# Antibody Fv design against a TGS domain-containing protein

The starting design is an antibody Fv that meets a TGS domain-containing protein from Gemmatimonadota across its strands and neighbouring loops. Every structure and binding outcome described here is computed, and none has been measured.

Target: MSEAVRIYINGKPLDVEPTATALEAVAVWDETQADAIRSGERMITDSRGIQTANDTVVHNGAIFRIVRARQTAGDDSDYDSL

Starting design: VH: QVQLQESGPGLVKPSETLSLTCTVSGGSVSDSIPLWGWIRQPPGKGLEWIGSIFYDGVTLYNPSLKSRVTISVDTSKNQFSLKMNSMTAADTAVYYCARLNDVFDSDDEYYEYYGFDYWGQGTLVTVSS VL: QSALTQPPSVSGAPGQRVAISCTGSSANIGAGYAVHWYQQLPRTAPKLLIYGNSNRPSGVPDRFSGSQSGTSASLVITGLQPEDEADYFCQSYDRSLNADVFGTGTKVTVL

A model of the two together, with the target as the first chain:
């Protein structure tokens, strides 16, 4: 039984397909933010500020935050097109 | 300033269900960023996170307790609650409610993470026949 | 088995320096999750002492400092005072457990 999953982006709930990636979910939520992530201006983190790979498949209750890339406390890891 | 207060029975019989409520004042459980949590401390021992809840009812649970725990929120009363089934003597503890806070900085577009910044005073729950 | 381990106790004379370690793993501190510290005076609720590895909330004296390196964190108290006698807990997030985790706790004794 495949059901939509409930996730949270910047504290706002969103129901998405269970096969959606984090970036696909952001694109449903706000296409401008998804473009900023693709360009490397912004990145997706979990609820505690650790970068989430753009192609991470969502799960029910997933919490995502969209933040400016290259934070001083942030990781400069090689996630997708940063 | 945010204040939290636990309420509920101080004595629970073995195998019965604990029910506690946390009342929030000076803030709102409807805030979409903070999580509202339950933490317990057996006498003379350390702190154990039980679980946390968002304003819309989504929960995160300690995996070791998940099968017995339900956390709920009532935004109309500005409260959140804990139910824990099948209580035993090992569940005797002080139970705290707390706010896990983070704040969005719009200038840097980044979150500041404050941890559990406001705690209730705690309520002792004794499990005894 | 605790995800964050602390020494059970440390002690020092007034005016001395004590340090409390918080040892985690690659699933929590080592993954970059922030470490918070709480002070618990006898018969009181825990109080946030340090957040985000090293930041002091308003009202916390500057003799308390936090740091993080690798999979571990440290709380340092300089100029130890009798009122610092308390239990101290670290706390972080563990992505393998999907859980907030508290350290095992350290009792600070002022001699």
């Amino acid at each position: 039984m495949s059901e939509a999953v409930r996730i949270y982006i910047n504290g706002k709930p969103l129901d998405v397909e269970p096969t959606a990636t984090a970036l696909e979910a952001v694109a449903v939520w706000d296409e401008t933010q998804a473009d900023a992530i693709r360009s490397g201006e912004r990145m997706i983190t979990d609820s505690r500020g650790i970068q989430t790979a753009n192609d991470t498949v969502v799960h029910n209750g997933a919490i995502f935050r969209i933040v400016r890339a290259r934070q001083t406390a942030g990781d400069d890891s090689d996630y997708d097109s940063l | 300033q945010v204040q939290l207060q636990e309420s509920g029975p101080g004595l629970v019989k073995p195998s019965e269900t604990l029910s506690l409520t946390c009342t929030v004042s000076g803030g709102s459980v409807s805030d979409s960023i903070p999580l509202w949590g339950w933490i317990r401390q057996p006498p003379g021992k350390g702190l154990e996170w039980i679980g946390s809840i968002f304003y819309d009812g989504v929960t995160l649970y300690n995996p070791s307790l998940k099968s017995r725990v339900t956390i709920s929120v009532d935004t109309s009363k500005n409260q959140f609650s804990l139910k824990m089934n099948s209580m035993t003597a090992a569940d005797t503890a002080v139970y705290y409610c707390a706010r896990l806070n983070d704040v969005f900085d719009s200038d840097d577009e980044y979150y500041e993470y404050y941890g559990f910044d406001y705690w209730g005073q705690g309520t002792l729950v004794t499990v005894s026949s | 088995q605790s995800a964050l381990t602390q020494p059970p106790s440390v002690s020092g004379a007034p005016g001395q320096r004590v340090a409390i370690s918080c040892t985690g793993s690659s699933a929590n501190i080592g993954a970059g999750y922030a470490v918070h510290w709480y002070q618990q005076l006898p018969r009181t609720a825990p109080k946030l002492l340090i957040y985000g590895n090293s930041n002091r909330p308003s009202g916390v004296p500057d003799r308390f400092s936090g740091s993080q390196s690798g999979t571990s964190a440290s709380l340092v108290i300089t100029g130890l005072q009798p009122e610092d006698e308390a239990d101290y807990f670290c706390q972080s997030y563990d992505r393998s457990l999907n859980a907030d985790v508290f350290g095992t706790g350290t009792k600070v004794t002022v001699l």

Numbering runs sequentially along each chain, without an antibody scheme. H: and L: mark the heavy and light chains, and residues without a prefix belong to the target.

CDR-H2 lies against the strands around Tyr8 and Ile63, where H:Asp56 forms a salt bridge with Arg6. The long CDR-H3 covers Arg65, Val67 and Arg68, with H:Glu109 pairing with Arg42 and Arg68, and reaches the Asp46–Ile50 loop through H:Tyr113. The light chain meets that same loop through L:Tyr33, L:Tyr93 and L:Asp100. Each variant is built on, and compared with, the incumbent, meaning the best design so far.

## 1. H:Y110N/L:Y33E/L:Y93P

Replacing three tyrosines with asparagine, glutamate and proline gives a variant predicted to bind far worse, with no reliable pose. In the incumbent, H:Tyr110 rests on Val67 and L:Tyr93 on Arg48, while L:Tyr33 hydrogen-bonds to Asp46 and lies against Arg48 and Ile50. Losing so much aromatic surface and placing an acid near Asp46 are plausible causes, though the replacements cannot be separated.

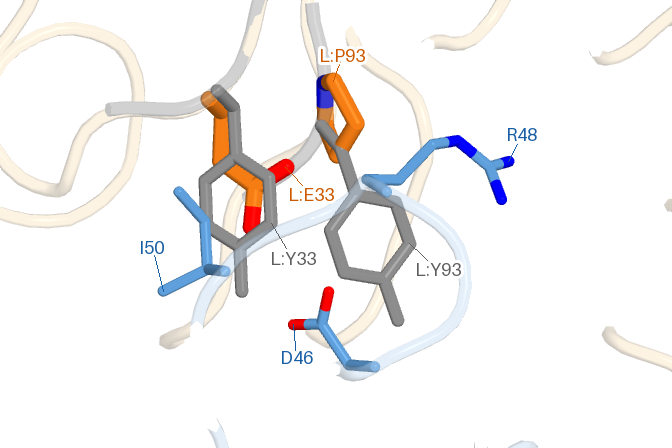
L:Y33E/L:Y93P laid onto the earlier pose by Asp46, Arg48 and Ile50, with old side chains gray, new ones orange and target residues blue. Only one of the repeated predictions is pictured each time, with dashes for its possible hydrogen bonds; a bond that most other predictions lack is treated as absent in the text.

## 2. H:L35Y/L:Y33M

With tyrosine at H:35 and methionine at L:33, the Fv is predicted to bind much worse, and the model cannot place it with confidence. H:Leu35 only grazes Arg48, so a larger ring might crowd that spot. Methionine keeps hydrophobic bulk but offers neither the flat face of L:Tyr33 nor its hydrogen bond to Asp46.

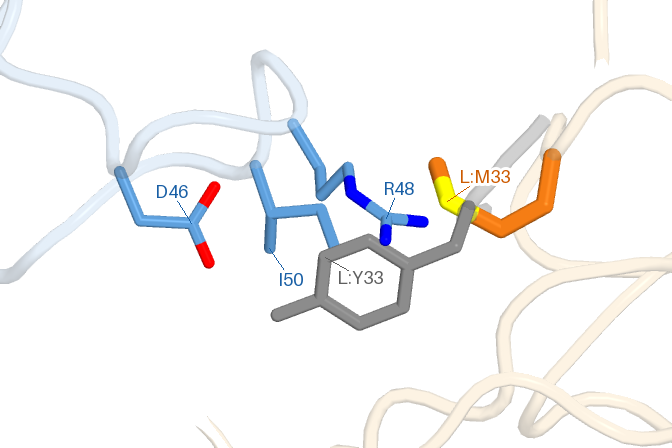
L:Y33M beside Asp46, Arg48 and Ile50.

## 3. H:V58T/H:E112P/H:G115V

Threonine in CDR-H2, together with proline and valine in CDR-H3, is predicted to bind far worse. No dependable pose emerges. H:Val58 sits against Tyr8 and Gly61, where threonine would be more polar. H:Glu112 and H:Gly115 have no lasting target contact, but adding a proline and removing a glycine both restrict the backbone and may distort CDR-H3.

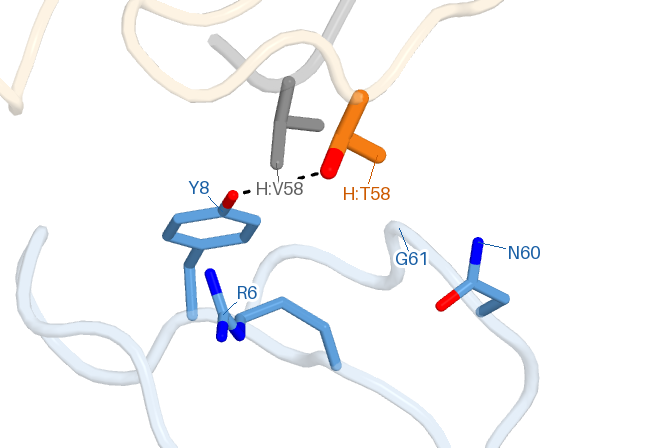
H:V58T among Arg6, Tyr8, Asn60 and Gly61.

## 4. H:L35R/H:D56V/H:Y111F

This variant brings in arginine, valine and phenylalanine and is predicted to bind worse. H:Arg35 hydrogen-bonds to Ser47 but puts positive charge near Arg48. H:Val56 still touches Tyr8, without the aspartate's hydrogen bond to it or the salt bridge to Arg6. H:Phe111 loses the hydrogen bond to Asn10 and trades Arg65 for Gly49, keeping Val67.

The pose shifts, bringing H:Phe104 onto Arg65 while breaking the H:Asp102–Arg65 salt bridge and the H:Tyr113 bond to the Gly49 backbone. The charge changes look unhelpful beside these arginines, but none is tested alone.

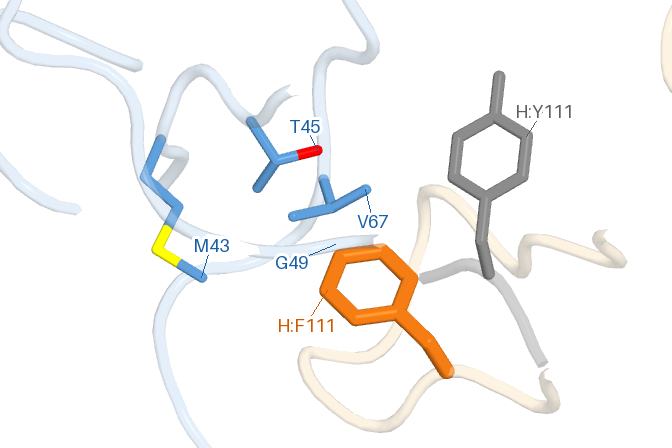
H:Y111F with Met43, Thr45, Gly49 and Val67, the old binder laid onto the new pose.

## 5. H:E112Y

A single replacement of glutamate by tyrosine in CDR-H3 is predicted to bind better and becomes the incumbent. The glutamate has no steady partner, and the tyrosine only brushes Arg70. The pose adjusts, and H:Leu60 comes to rest on Ile63. The gain belongs to this replacement, but so light a contact hardly explains it, and the effect may be indirect.

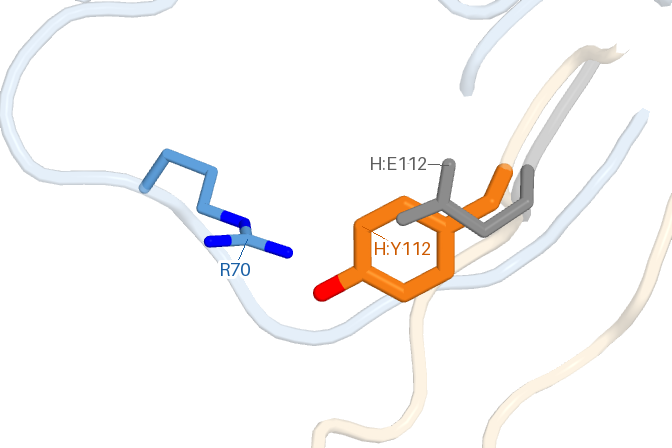
H:E112Y next to Arg70.

## 6. H:V58F/H:V103L

Enlarging two valines, to phenylalanine and leucine, yields a variant predicted to bind far worse. H:Phe58 touches Tyr8 and Gly61 just as the valine does, and H:103 makes no stable target contact either way. The pose moves, gaining a hydrogen bond from H:Asp56 to Tyr8 and separating H:Leu60 from Ile63. These modest changes do not account for so large a drop.

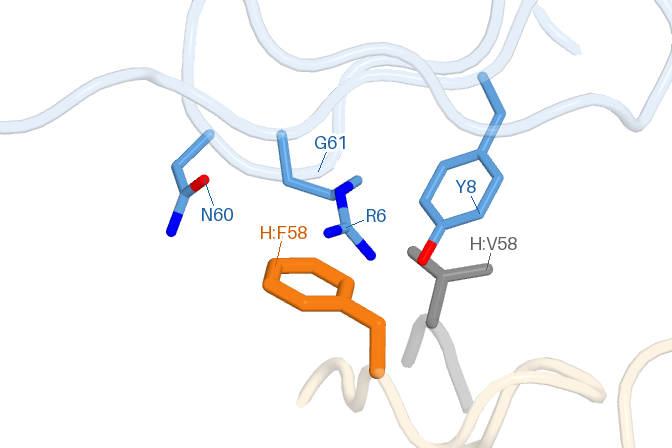
H:V58F with Arg6, Tyr8, Asn60 and Gly61.

## 7. H:F54L/H:D102V/H:Y111F

Leucine, valine and phenylalanine at these heavy-chain positions are predicted to bind better, and all three are carried forward. H:Leu54 lies against Tyr8, whereas the phenylalanine lies against Ile63. H:Val102 gives up the salt bridge to Arg65 and scarcely reaches it. H:Phe111 keeps Arg65 and Val67 and adds packing against Asn10.

Elsewhere, H:Ser32 meets Gly11 and H:Asp56 gains its hydrogen bond to Tyr8, while H:Leu60 leaves Ile63. The Arg65 salt bridge appears dispensable in this combination. H:Y111F also occurs in variant 4, so it does not ensure a gain.

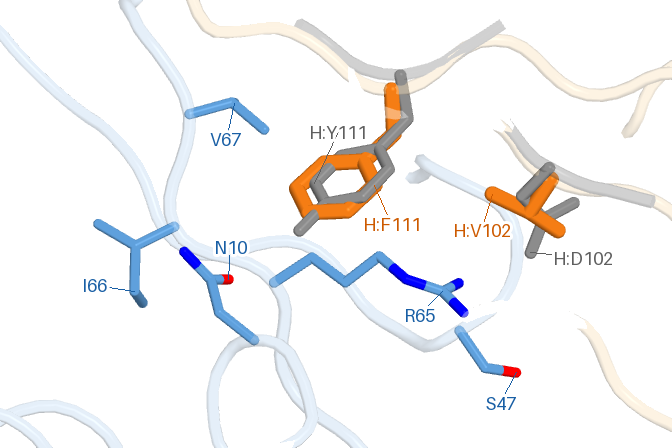
H:Y111F/H:D102V with Asn10, Ser47, Arg65, Ile66 and Val67.

## 8. H:Y110F/H:Y113F/L:Y33R

Two tyrosines become phenylalanine and a third arginine; the result is predicted to bind much worse and has no trustworthy pose. In the incumbent, H:Tyr110 covers Met43, Val67 and Arg70, H:Tyr113 hydrogen-bonds to the Gly49 backbone, and L:Tyr33 to Asp46. All three hydroxyls disappear. An arginine at L:33 could pair with Asp46, but it would also sit near Arg48 and may be repelled.

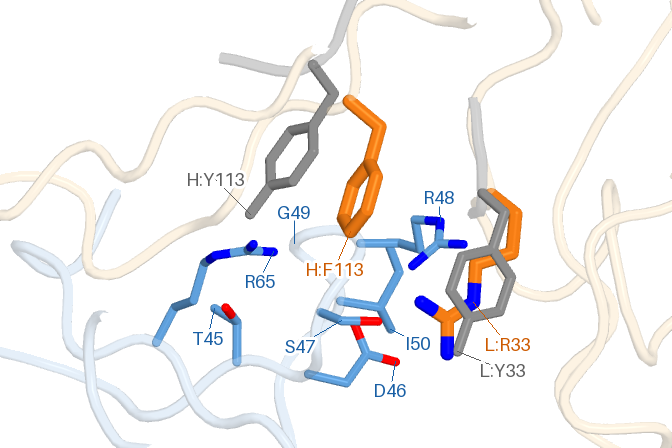
H:Y113F/L:Y33R laid onto the earlier pose, with Thr45 through Ile50 and Arg65.

## 9. L:D100P

Proline in place of this CDR-L3 aspartate is predicted to bind far worse, leaving the pose uncertain. L:Asp100 forms a salt bridge with Arg48, which proline cannot do. The single replacement marks the position as sensitive, although the cost could come from the lost charge, a strained loop or both.

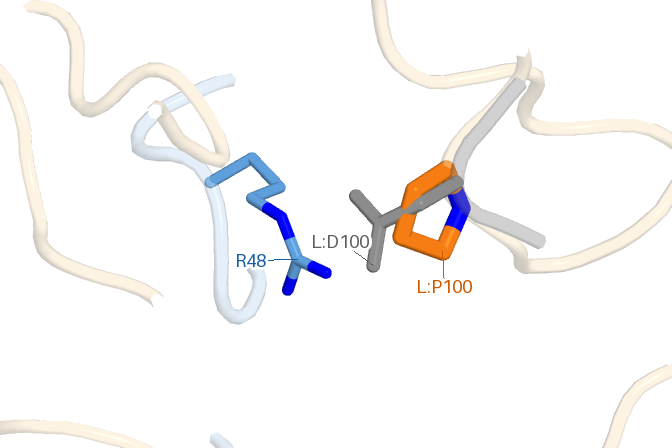
L:D100P laid onto the earlier pose beside Arg48.

## 10. H:L54F/H:D107Q/H:F111L

A variant that restores phenylalanine at H:54 and puts glutamine and leucine into CDR-H3 is predicted to bind far worse. H:Phe54 returns to Ile63, leaving Tyr8. H:Gln107, like the aspartate, only skims Arg68. H:Leu111 keeps Arg65 but leaves Asn10 and Val67 for Arg48 and Gly49.

In the shifted pose, H:Asp56 loses Tyr8 and H:Ser32 loses Gly11. A new backbone hydrogen bond from H:Asp108 to Arg68 and packing of H:Tyr112 on Tyr79 apparently fail to compensate. The pattern suggests that coverage of Tyr8 and Val67 matters.

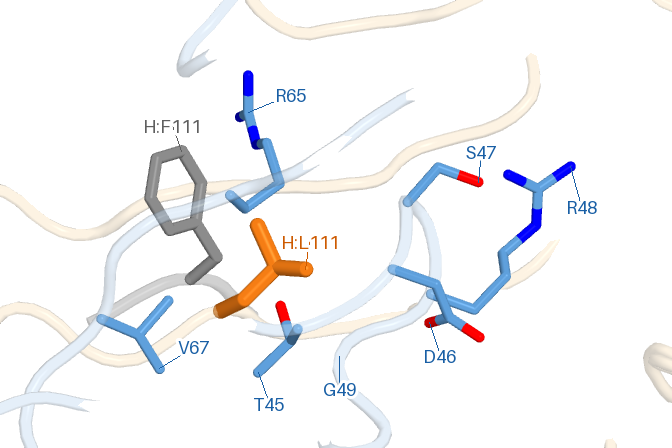
H:F111L with Thr45 through Gly49, Arg65 and Val67, the old binder laid onto the new pose.

## 11. L:Y33F

Removing only the hydroxyl of L:Tyr33 gives a design predicted to bind worse. The ring remains against Arg48 and Ile50, but both the hydrogen bond and the packing with Asp46 vanish. This clean comparison suggests that the hydroxyl earns its place as a donor to the carboxylate.

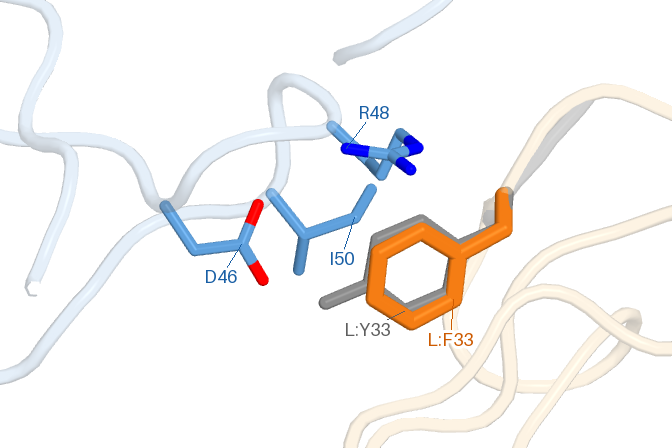
L:Y33F with Asp46, Arg48 and Ile50, the old binder laid onto the new pose.

## 12. H:Y113L

With leucine replacing H:Tyr113, the Fv is predicted to bind worse. Leucine still touches Arg48 but loses the packing on Gly49 and the hydrogen bond to its backbone. The more distant bond between H:Asp56 and Tyr8 also goes. Tyrosine probably suits this spot because a flat ring can approach a glycine closely while also offering a polar group.

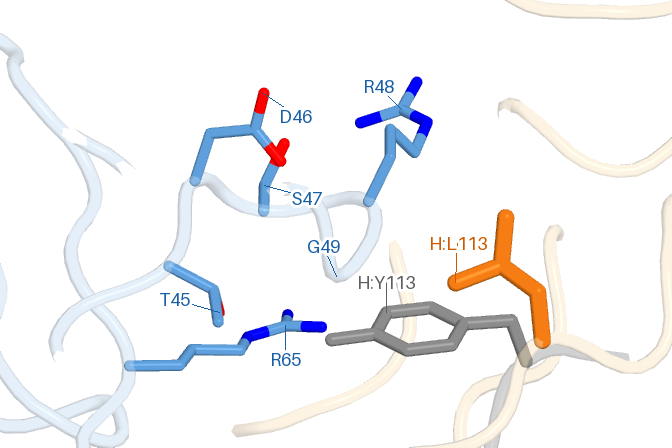
H:Y113L with Thr45 through Gly49 and Arg65.

## 13. H:Y112H

Histidine at H:112 is predicted to bind about as well as tyrosine, and the incumbent stays. H:Tyr112 hydrogen-bonds to Arg70 in this background, whereas histidine has no consistent target contact. That bond therefore seems to contribute little. The gain in variant 5 may owe more to removing the glutamate or adding a ring.

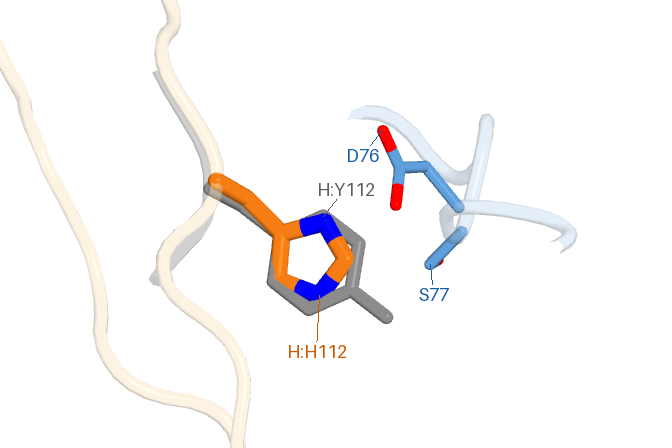
H:Y112H with Asp76 and Ser77, the old binder laid onto the new pose.

## 14. H:F111D/H:Y112D

Adjacent aspartates in CDR-H3 are predicted to bind far worse, and the complex cannot be modelled confidently. They displace the ring that covers Asn10, Arg65 and Val67, along with the tyrosine that reaches Arg70. Nearby arginines evidently do not make every acid welcome. Lost packing at H:111 is a likely cause, though added charge in an already acidic loop may also contribute.

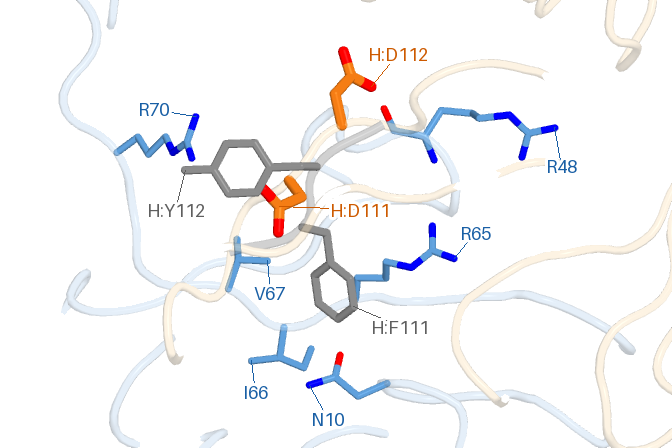
H:F111D/H:Y112D laid onto the earlier pose, with Asn10, Arg48, Arg65, Ile66, Val67 and Arg70.

## 15. H:D56Y/L:Y33F

Pairing tyrosine at H:56 with phenylalanine at L:33 makes a variant predicted to bind much worse. H:Tyr56 lies against Tyr8 and Gly11 but lacks the aspartate's hydrogen bond to Tyr8. L:Phe33 retains only Ile50.

The pose shifts and H:Ser32 leaves Gly11, while H:Asp107 gains a backbone hydrogen bond to Arg68 and H:Tyr113 bonds to the Ser47 backbone. The drop exceeds that of L:Y33F alone, suggesting that H:D56Y adds a cost of its own.

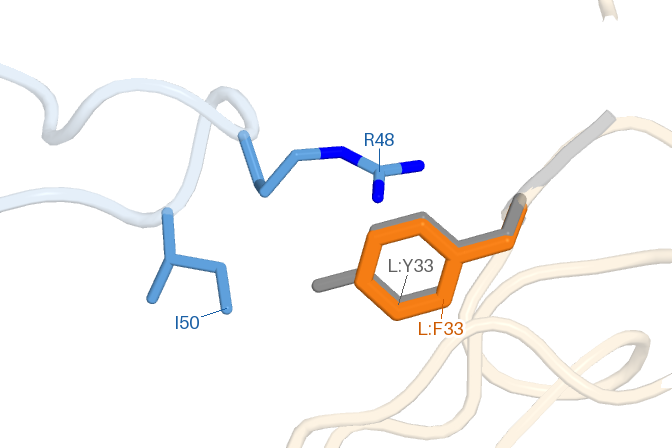
L:Y33F with Arg48 and Ile50, the old binder laid onto the new pose.

## 16. H:V58F/H:L60Y

Phenylalanine and tyrosine at these CDR-H2 positions are predicted to bind far better, and the pair joins the incumbent. H:Val58 touches only Tyr8 in this background, while H:Phe58 extends across Asn60 and Gly61 too. H:Leu60 has no steady contact, but H:Tyr60 covers Gly61 and Ile63 and hydrogen-bonds to the Gly61 backbone. H:Asp56 regains its salt bridge to Arg6, and H:Tyr55 loses a bond to the Gly11 backbone.

The rings appear to fill an underused surface. H:V58F also appears in the much poorer variant 6, so any benefit from it probably depends on context, such as H:Tyr60 or the smaller H:Leu54. Neither replacement is isolated.

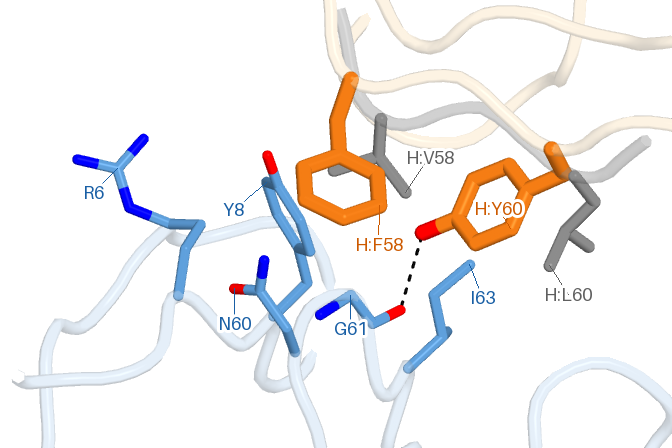
H:V58F/H:L60Y with Arg6, Tyr8, Asn60, Gly61 and Ile63.

## 17. H:D56P

Substituting proline for H:Asp56 is predicted to bind far worse. Proline stays against Tyr8 but forfeits the hydrogen bond to it and the salt bridge to Arg6. New hydrogen bonds, from H:Ser32 to the Gly11 backbone and from the H:Ile33 backbone to Arg65, do not offset the loss. Proline may also strain the loop, but the valine and tyrosine variants likewise point to a need for aspartate's polar contacts.

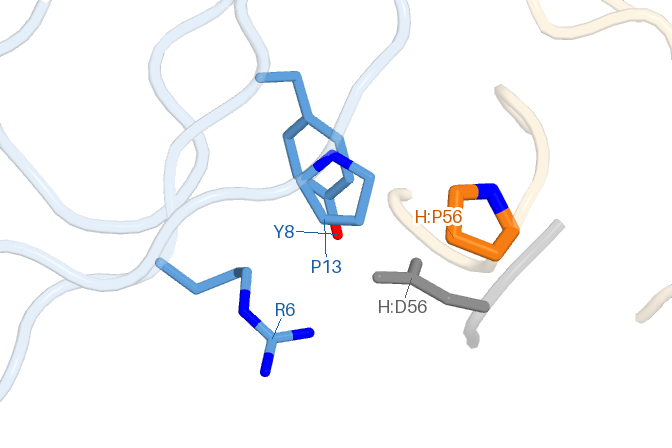
H:D56P with Arg6, Tyr8 and Pro13.

## The final design and what the target favors

The best design is variant 16, which is predicted to bind far better than the start and has a confidently modelled interface. It carries H:F54L/H:V58F/H:L60Y/H:D102V/H:Y111F/H:E112Y, with the light chain unchanged.

Final design: VH: QVQLQESGPGLVKPSETLSLTCTVSGGSVSDSIPLWGWIRQPPGKGLEWIGSILYDGFTYYNPSLKSRVTISVDTSKNQFSLKMNSMTAADTAVYYCARLNVVFDSDDEYFYYYGFDYWGQGTLVTVSS VL: QSALTQPPSVSGAPGQRVAISCTGSSANIGAGYAVHWYQQLPRTAPKLLIYGNSNRPSGVPDRFSGSQSGTSASLVITGLQPEDEADYFCQSYDRSLNADVFGTGTKVTVL

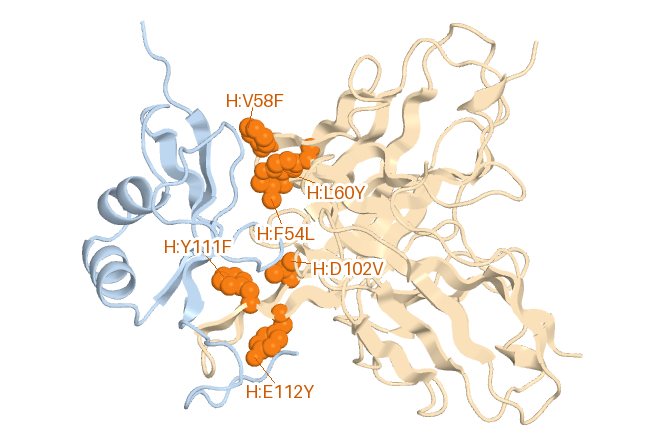
The whole final complex, with the target pale blue, the binder pale orange and side chains that differ from the start as orange spheres.

On the Tyr8–Gly61–Ile63 surface, the predictions favor broad packing from H:Leu54, H:Phe58 and H:Tyr60, with H:Asp56 bonding to Arg6 and Tyr8. Over Val67 and its neighbours, they favor aromatic rings at H:110 and H:111, although that evidence comes from combined replacements. H:112 accepts tyrosine or histidine. H:Glu109 pairs with Arg42 and Arg68 in both the first and final models, but is never varied.

At the Asp46–Ile50 loop, the predictions favor side chains that both pack and hydrogen-bond, namely L:Tyr33 and H:Tyr113, together with L:Asp100 opposite Arg48 and L:Tyr93 alongside. They discourage removing these polar partners, introducing proline into the binding loops, placing positive charge near Arg48, and trading interface rings for acids merely because the target is rich in arginine.